A minibinder for a Duganella DUF1493 family protein

The starting design is a 69-residue minibinder with three helices. It sits against a DUF1493 family protein from an unclassified Duganella, with its second helix in the middle of the interface.

Starting design: SEEPTEEEAREIRARIEALVLREYPGYEPEDLEGVSMRHLFRALSLEDRVEVHVRALRMVRERAERAAQ

Target, possibly one domain of the protein: MKNYIWNELENFVRKEVGVFPAKILKRDTSLEDDLDVTGDDSDIFMEKFFGHFQVNVGDFDIDRYFSGEGGGLLGMLTKAILLKNAGKPNKIPLTLGMLEKAIVLKIWDTKQIESGI

Modelled complex:
Amino acid sequence: MKNYIWNELENFVRKEVGVFPAKILKRDTSLEDDLDVTGDDSDIFMEKFFGHFQVNVGDFDIDRYFSGEGGGLLGMLTKAILLKNAGKPNKIPLTLGMLEKAIVLKIWDTKQIESGI
Amino acid sequence: SEEPTEEEAREIRARIEALVLREYPGYEPEDLEGVSMRHLFRALSLEDRVEVHVRALRMVRERAERAAQ
């Protein structure tokens, strides 16, 4: 009962991302590094997130969290074999816990959402 | 360096699905509906991920080599 926000968020993420059933989602799971939400998919995901949970966009800056360019299918395969997370310099991981905070706050307020990182 | 065509991507996904069903014998094909190709691929063992990757690279390279001839 008290975790209904988390349950609704998890269901949303699984559906929108196409997460494999056996994969466990945690609050420290990152959208880009762990779930491969990149490129145009990140724009689409965030737009759907804000709309679905009725969260005010606030000061959300997509370029703070996402690299902006997808690696394509071959790039995805290469990363999944050789270097899991080569990392994108100067990007802050956007985690599911941060999305949960945004739902609770009803607005993306970067200072509040990133506090405790 | 070139991305797979739509037909090549469908073939790659079909191979990934077959390998997932082999590695996860409790699943049925309908359990994989809605799962992205990326997440199906990451569910595979390293050995099967390498097989798929090699297959994908070969398809794209052979097409690019023919185009350059």

Binder Val20, Tyr24, Tyr27, Val35, Leu40 and Ala43 surround target Phe20, a loop residue. The binder's second helix meets target Leu35 and Asp36, and joins the third helix and the N-terminal loop in covering a largely hydrophobic stretch from target Leu73 to Ile81.

All structures and outcomes here come from computation, and no affinity has been measured. Each candidate mutates the reference, the best binder so far, and is compared with it.

Q: Binder His39 touches target Val17, Gly18, Val19 and Leu35 and hydrogen-bonds to the Leu35 backbone, while binder Ala43 touches target Phe20. What do His39Tyr and Ala43Lys do together?

A: The pair is expected to hurt, and the candidate cannot be placed reliably on the target. Both side chains grow and may crowd the interface, but neither can be blamed separately.

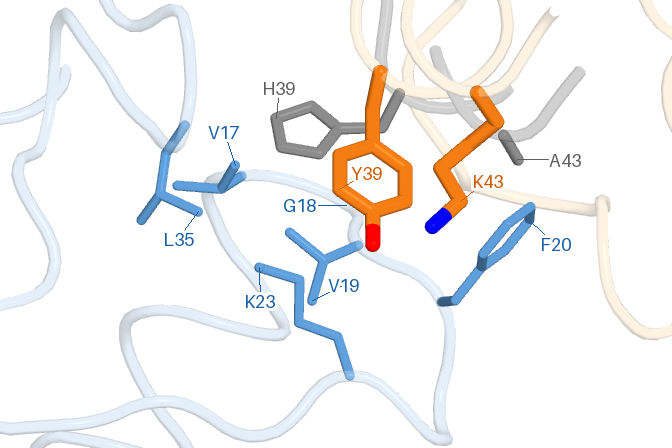
His39Tyr and Ala43Lys near target Val19, Phe20 and Leu35, with old side chains gray, new ones orange and target residues blue, as in all close-ups. Throughout, dashed lines are the polar contacts of just the one model drawn; some don't hold up in repeat predictions, and the text doesn't count them.

Q: Binder Tyr27 lies in a loop against target Phe20 and Pro21. How does Tyr27Ser fare?

A: It is expected to hurt, leaving the binding mode uncertain. Serine probably cannot replace the broad surface that tyrosine offers those two rings.

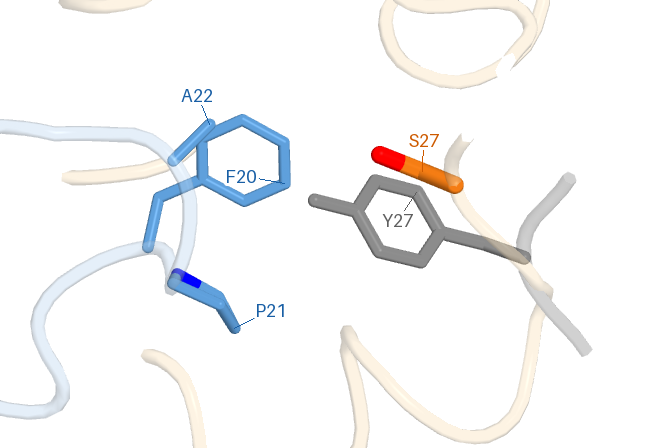
Tyr27Ser near target Phe20, Pro21 and Ala22.

Q: What if His39Ile replaces the histidine that touches target Val17 through Val19 and bonds to the Leu35 backbone?

A: Little change is expected, and the reference stays. The binder settles differently, with Ile39 against target Gly18 and Phe20. Nonpolar contact in this arrangement may offset the lost hydrogen bond.

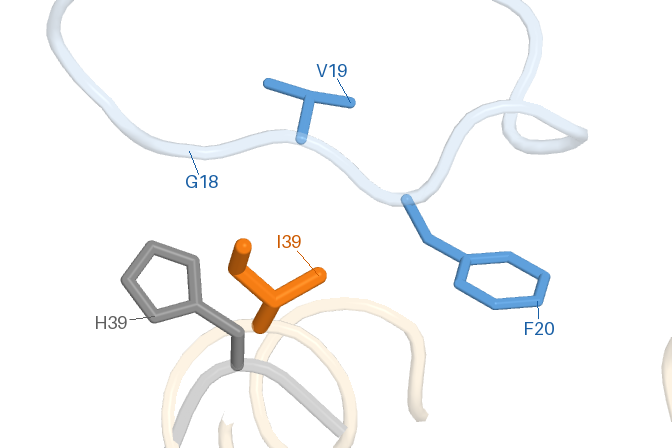
His39Ile near target Gly18, Val19 and Phe20, with the old binder superimposed on the new pose.

Q: What does Tyr27Asp do in place of the ring that meets target Phe20 and Pro21?

A: This mutation is expected to hurt, and no dependable complex emerges. As with serine, a small polar group seems a poor partner for this nonpolar patch.

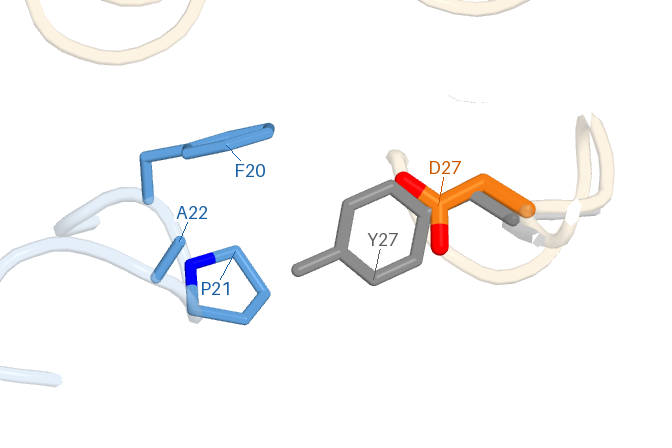
Tyr27Asp near target Phe20 and Pro21, with the candidate superimposed on the earlier pose.

Q: Binder loop residues Tyr24 and Val35 both touch target Phe20. What follows from Tyr24Phe with Val35Asn?

A: Together they are expected to hurt, and the binder's position becomes unclear. A polar asparagine may suit the phenyl ring poorly, though the missing tyrosine hydroxyl could also matter.

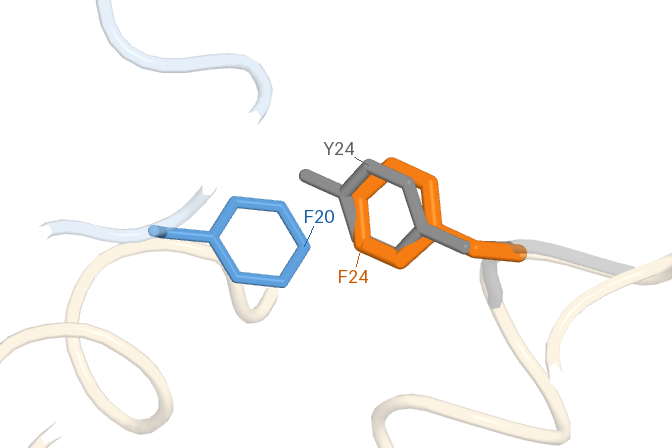
Tyr24Phe near target Phe20, with the candidate superimposed on the earlier pose.

Q: Binder His39 sits against target Val17 through Val19 and bonds to the Leu35 backbone. How does His39Gln compare?

A: It is expected to help and becomes the reference. Gln39 gives up target Val17, keeps the other contacts and the backbone bond, and adds a hydrogen bond to target Asp36. Its flexible amide likely fits these polar groups better than a ring does.

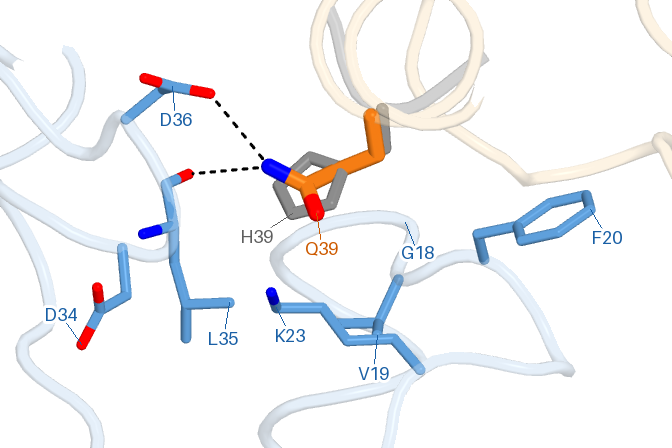
His39Gln near target Gly18, Val19, Leu35 and Asp36.

Q: Binder Val60, in the third helix, only grazes target Leu74. Does Val60Ala matter?

A: No real difference is expected, so it is not kept. Ala60 has no consistent target contact, while binder Arg42 gains a bond to the target Asp33 backbone. Valine's light touch apparently contributes little.

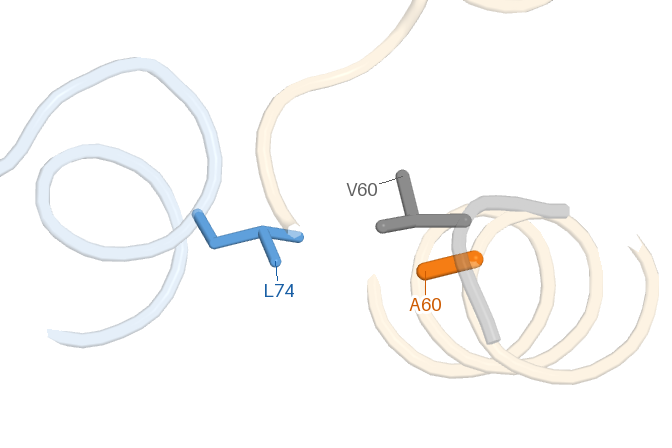
Val60Ala near target Leu74.

Q: Binder Met37, in the second helix, rests on target Leu73. What about Met37Leu?

A: The expected effect is neutral, and methionine stays. Leu37 touches target Leu73 and Met76. Binder Ile12 and Arg42 gain contacts, while Gln39 loses target Gly18. Either hydrophobic side chain seems adequate.

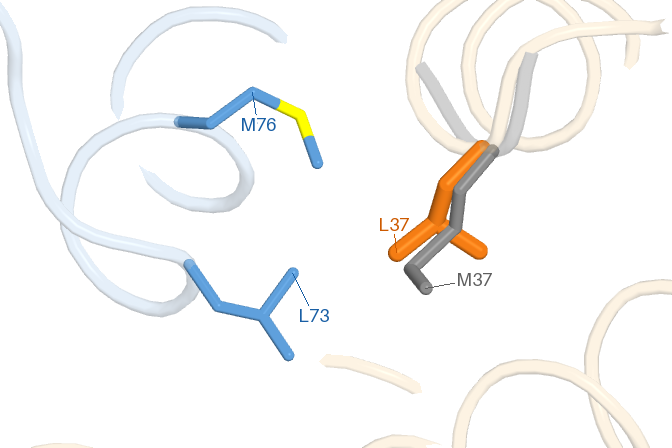
Met37Leu near target Leu73 and Met76.

Q: Binder His53, in the third helix, touches target Leu77, Thr78 and Ile81 and hydrogen-bonds to Thr78. What does His53Ile do?

A: It is expected to help, and the reference now carries Gln39 and Ile53. Isoleucine gives up target Thr78 but keeps Leu77 and Ile81, so matching these hydrophobic neighbors probably outweighs the bond. Elsewhere, binder Gln39 and Arg42 gain bonds to the backbone at target Asp34 and Asp33, respectively, while contacts with target Gly18 and Leu74 thin out.

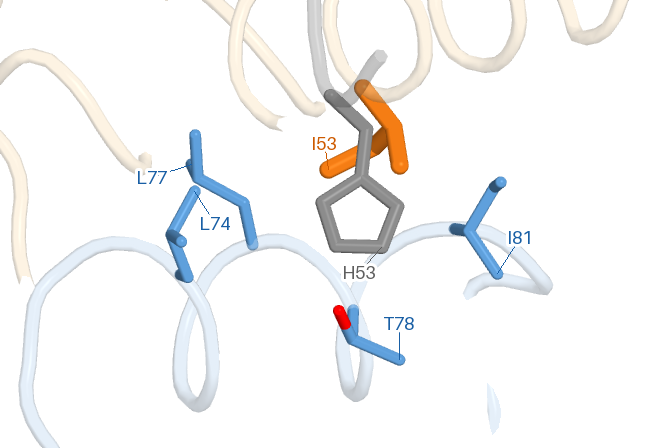
His53Ile near target Leu77, Thr78 and Ile81.

Q: Binder Val60 brushes target Leu74. How does the larger side chain of Val60Phe fare?

A: It is expected to hurt. Phe60 still hardly reaches Leu74. Despite gains at binder Gln39 and Phe41, binder Glu3 loses its contact with target Gly72 and its bond to the Leu73 backbone, and Pro4 leaves target Leu74. The ring may displace the N-terminal loop.

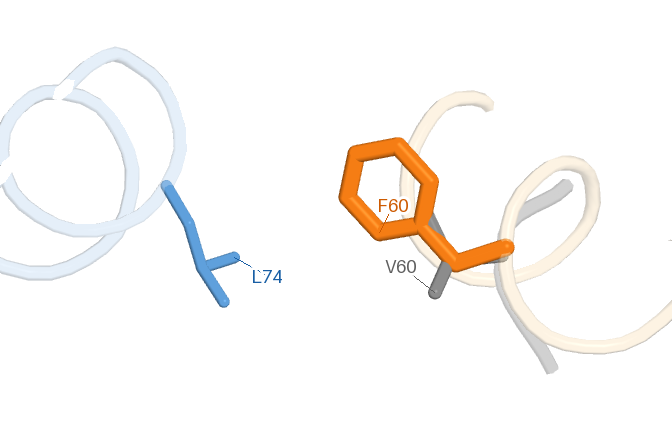
Val60Phe near target Leu74.

Q: Binder Arg49 now touches target Ile81 and Leu83 and bonds to the Ile81 backbone, while Val60 skims target Leu74. What do Arg49His and Val60Pro do?

A: They are expected to hurt badly, and no trustworthy placement results. Histidine lacks arginine's reach and proline tends to break helices, so either could be responsible.

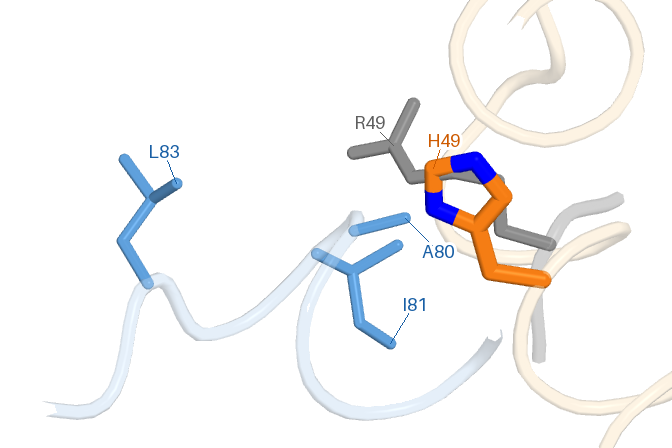
Arg49His near target Ala80, Ile81 and Leu83.

Q: Binder Arg38 touches target Asp36 and Met76, bonds to the Asp36 backbone and forms a salt bridge with target Asp41. What happens with Arg38Ser?

A: This is expected to help greatly, and Ser38 joins the reference. Serine touches Asp36 and Met76 and hydrogen-bonds to Asp36. The salt bridge goes, as do binder Gln39's bond to target Leu35 and Arg42's contact with target Asp34. A compact hydroxyl may fit this spot with less strain, though the contacts do not explain the size of the gain.

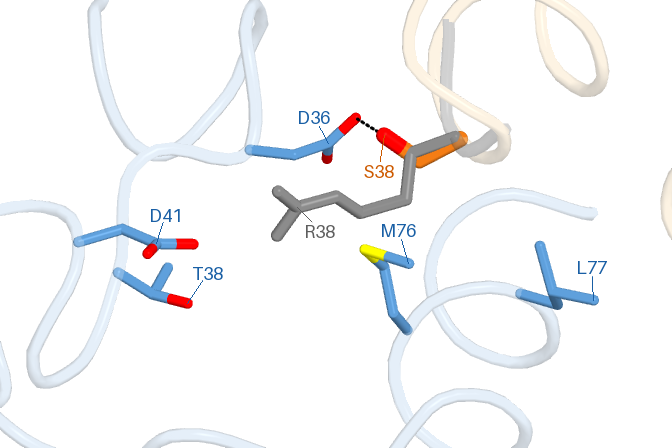
Arg38Ser near target Asp36, Asp41 and Met76.

Q: Binder Val60 makes only glancing contact with target Leu74. What does Val60Ile change?

A: It is expected to make little difference and is not carried forward. Ile60 does rest against Leu74, but extra contact at this edge seems to be worth little.

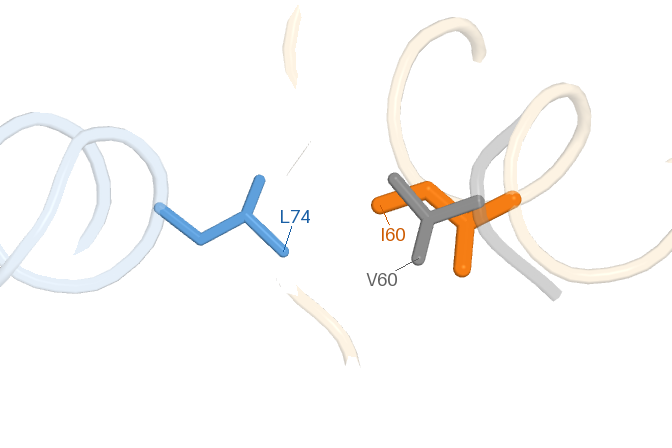
Val60Ile near target Leu74.

Q: Binder Asp31, in a loop, just reaches target Pro21. How does Asp31Phe compare?

A: It is expected to hurt. Phe31 is equally marginal against Pro21, so the contacts give no explanation. An exposed hydrophobic ring may simply suit this loop less well.

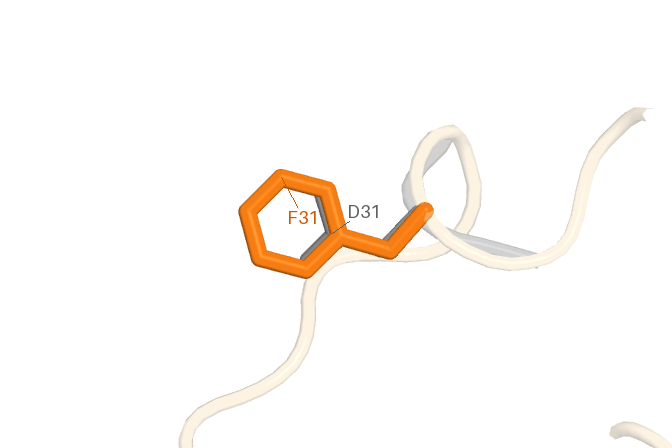
Asp31Phe, with no target residue close enough to be drawn.

Q: Binder Gln39 touches target Leu35 and bonds to Asp36 and the Asp34 backbone, while binder Leu57 touches target Leu74. What follows from Gln39Arg with Leu57Ile?

A: The pair is expected to hurt severely. The binder moves, and its Val20, Tyr24 and Tyr27 leave target Phe20. Arg39 ends up against target Asp63 and Ala86, bonding to Asn90 and nearby backbone but close to the like-charged Arg64. Ile57 has no lasting contact. Arginine may be too long for the original site, though its effect is not isolated.

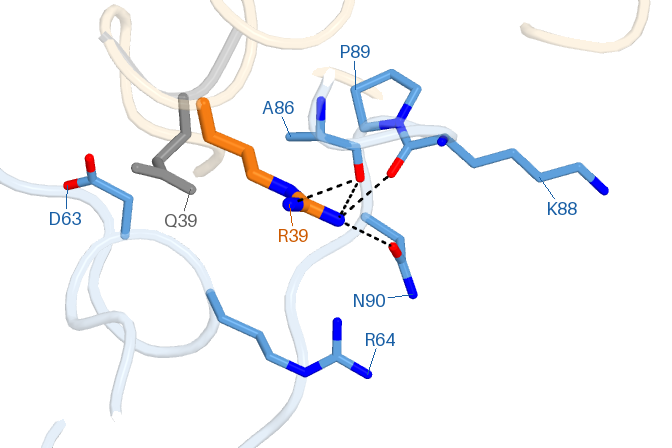
Gln39Arg near target Asp63, Arg64, Ala86 and Asn90, with the old binder superimposed on the new pose.

Q: Binder Glu3 touches target Gly72 and bonds to the Leu73 backbone, and binder Tyr24 touches target Phe20. What do Glu3Gln and Tyr24Trp do?

A: Together they are expected to help, and both enter the reference. Gln3 adds a bond to the target Leu74 backbone, and Trp24 covers target Ala22 as well as Phe20. The extra bond, the larger ring or both could account for the gain.

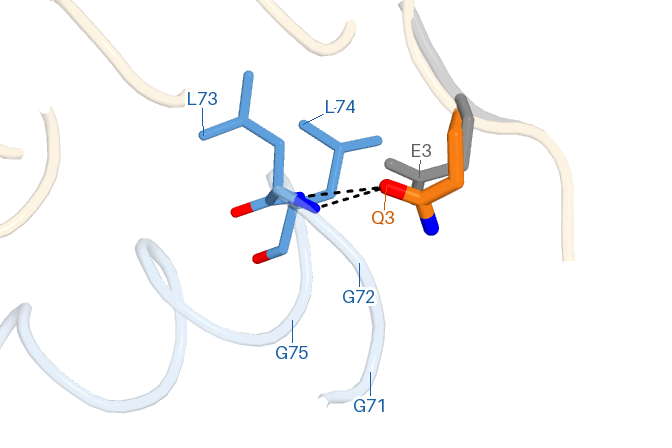
Glu3Gln near target Gly72, Leu73 and Leu74.

Q: Binder Arg42 forms a salt bridge with target Asp36, bonds to the Asp33 backbone and touches Asp34, Ala80 and Leu83. Binder Ala43 meets target Phe20. What about Arg42Met with Ala43Phe?

A: This pair is expected to hurt a great deal, leaving no credible bound arrangement. Methionine cannot form the salt bridge, and phenylalanine may collide with Phe20, but their shares are unknown.

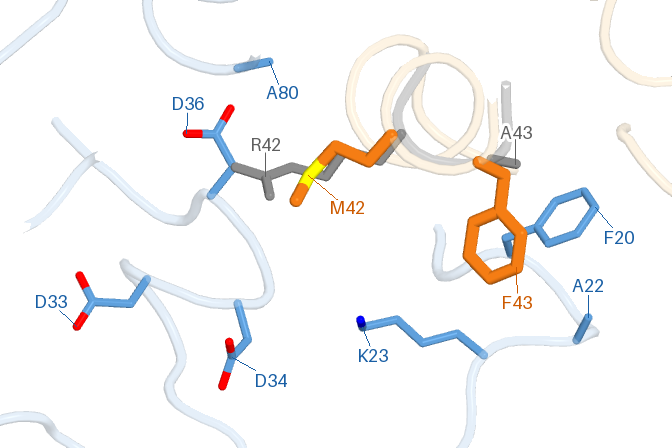
Arg42Met and Ala43Phe near target Phe20, Asp33, Asp36 and Ala80.

Q: Binder Ser38 touches target Asp36 and Met76 and hydrogen-bonds to Asp36. How does Ser38Asn fare?

A: It is expected to hurt. Asn38 keeps both neighbors but loses the bond. With the arginine result, this suggests that the site prefers a small, well-placed hydrogen-bond donor.

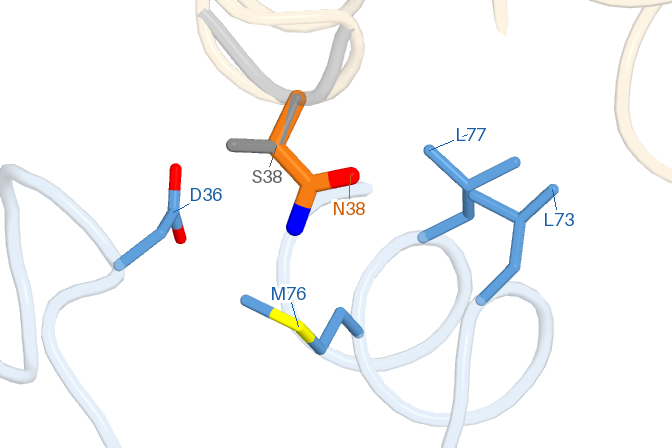
Ser38Asn near target Asp36 and Met76.

Q: Binder Arg49 lies along target Ile81 and Leu83 and bonds to the Ile81 backbone. What does Arg49Ile do?

A: It is expected to hurt substantially, and the binder has no convincing placement. Isoleucine matches the hydrophobic neighbors but cannot supply the bond. Arginine's length and polar tip both seem useful, consistent with the candidate containing His49.

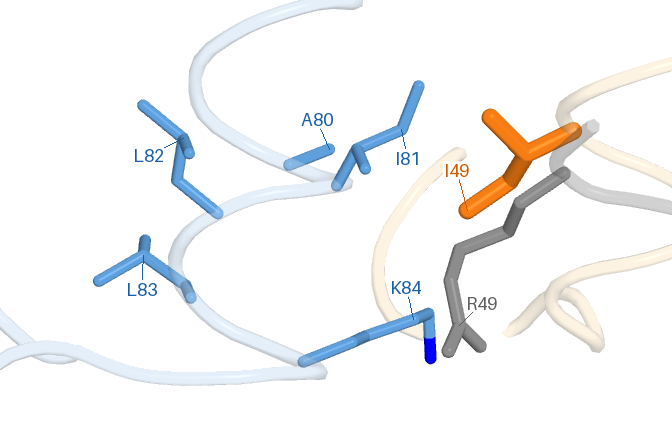
Arg49Ile near target Ala80, Ile81 and Leu83.

The best design overall carries Glu3Gln, Tyr24Trp, Arg38Ser, His39Gln and His53Ile. It is predicted to bind far better than the start, with a confidently modelled interface.

Final design: SEQPTEEEAREIRARIEALVLREWPGYEPEDLEGVSMSQLFRALSLEDRVEVIVRALRMVRERAERAAQ

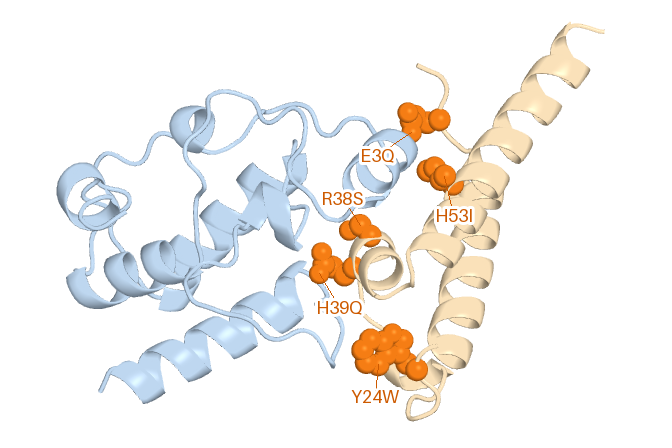
The final complex, with the target pale blue, the binder pale orange and side chains that differ from the start as orange spheres.

The predictions favor a hydrophobic enclosure for target Phe20, formed by binder Val20, Trp24, Tyr27, Val35, Leu40 and Ala43. They also favor nonpolar cover from target Leu73 to Ile81, supplied by binder Pro4, methionine or leucine at 37, Phe41, Ile53 and Leu57. Around target Asp36, they favor a small serine at binder position 38, glutamine at 39 and a salt-bridging arginine at 42. Backbone hydrogen bonds from binder Gln3, Ser36 and Arg49 complete the interface.

The predictions disfavor small polar residues at binder position 27, arginine or asparagine at 38, isoleucine at 49, and phenylalanine at the peripheral positions 31 and 60. Enlarging Ala43, replacing Arg42 and putting tyrosine or arginine at 39 also look risky, although those mutations appear only in pairs.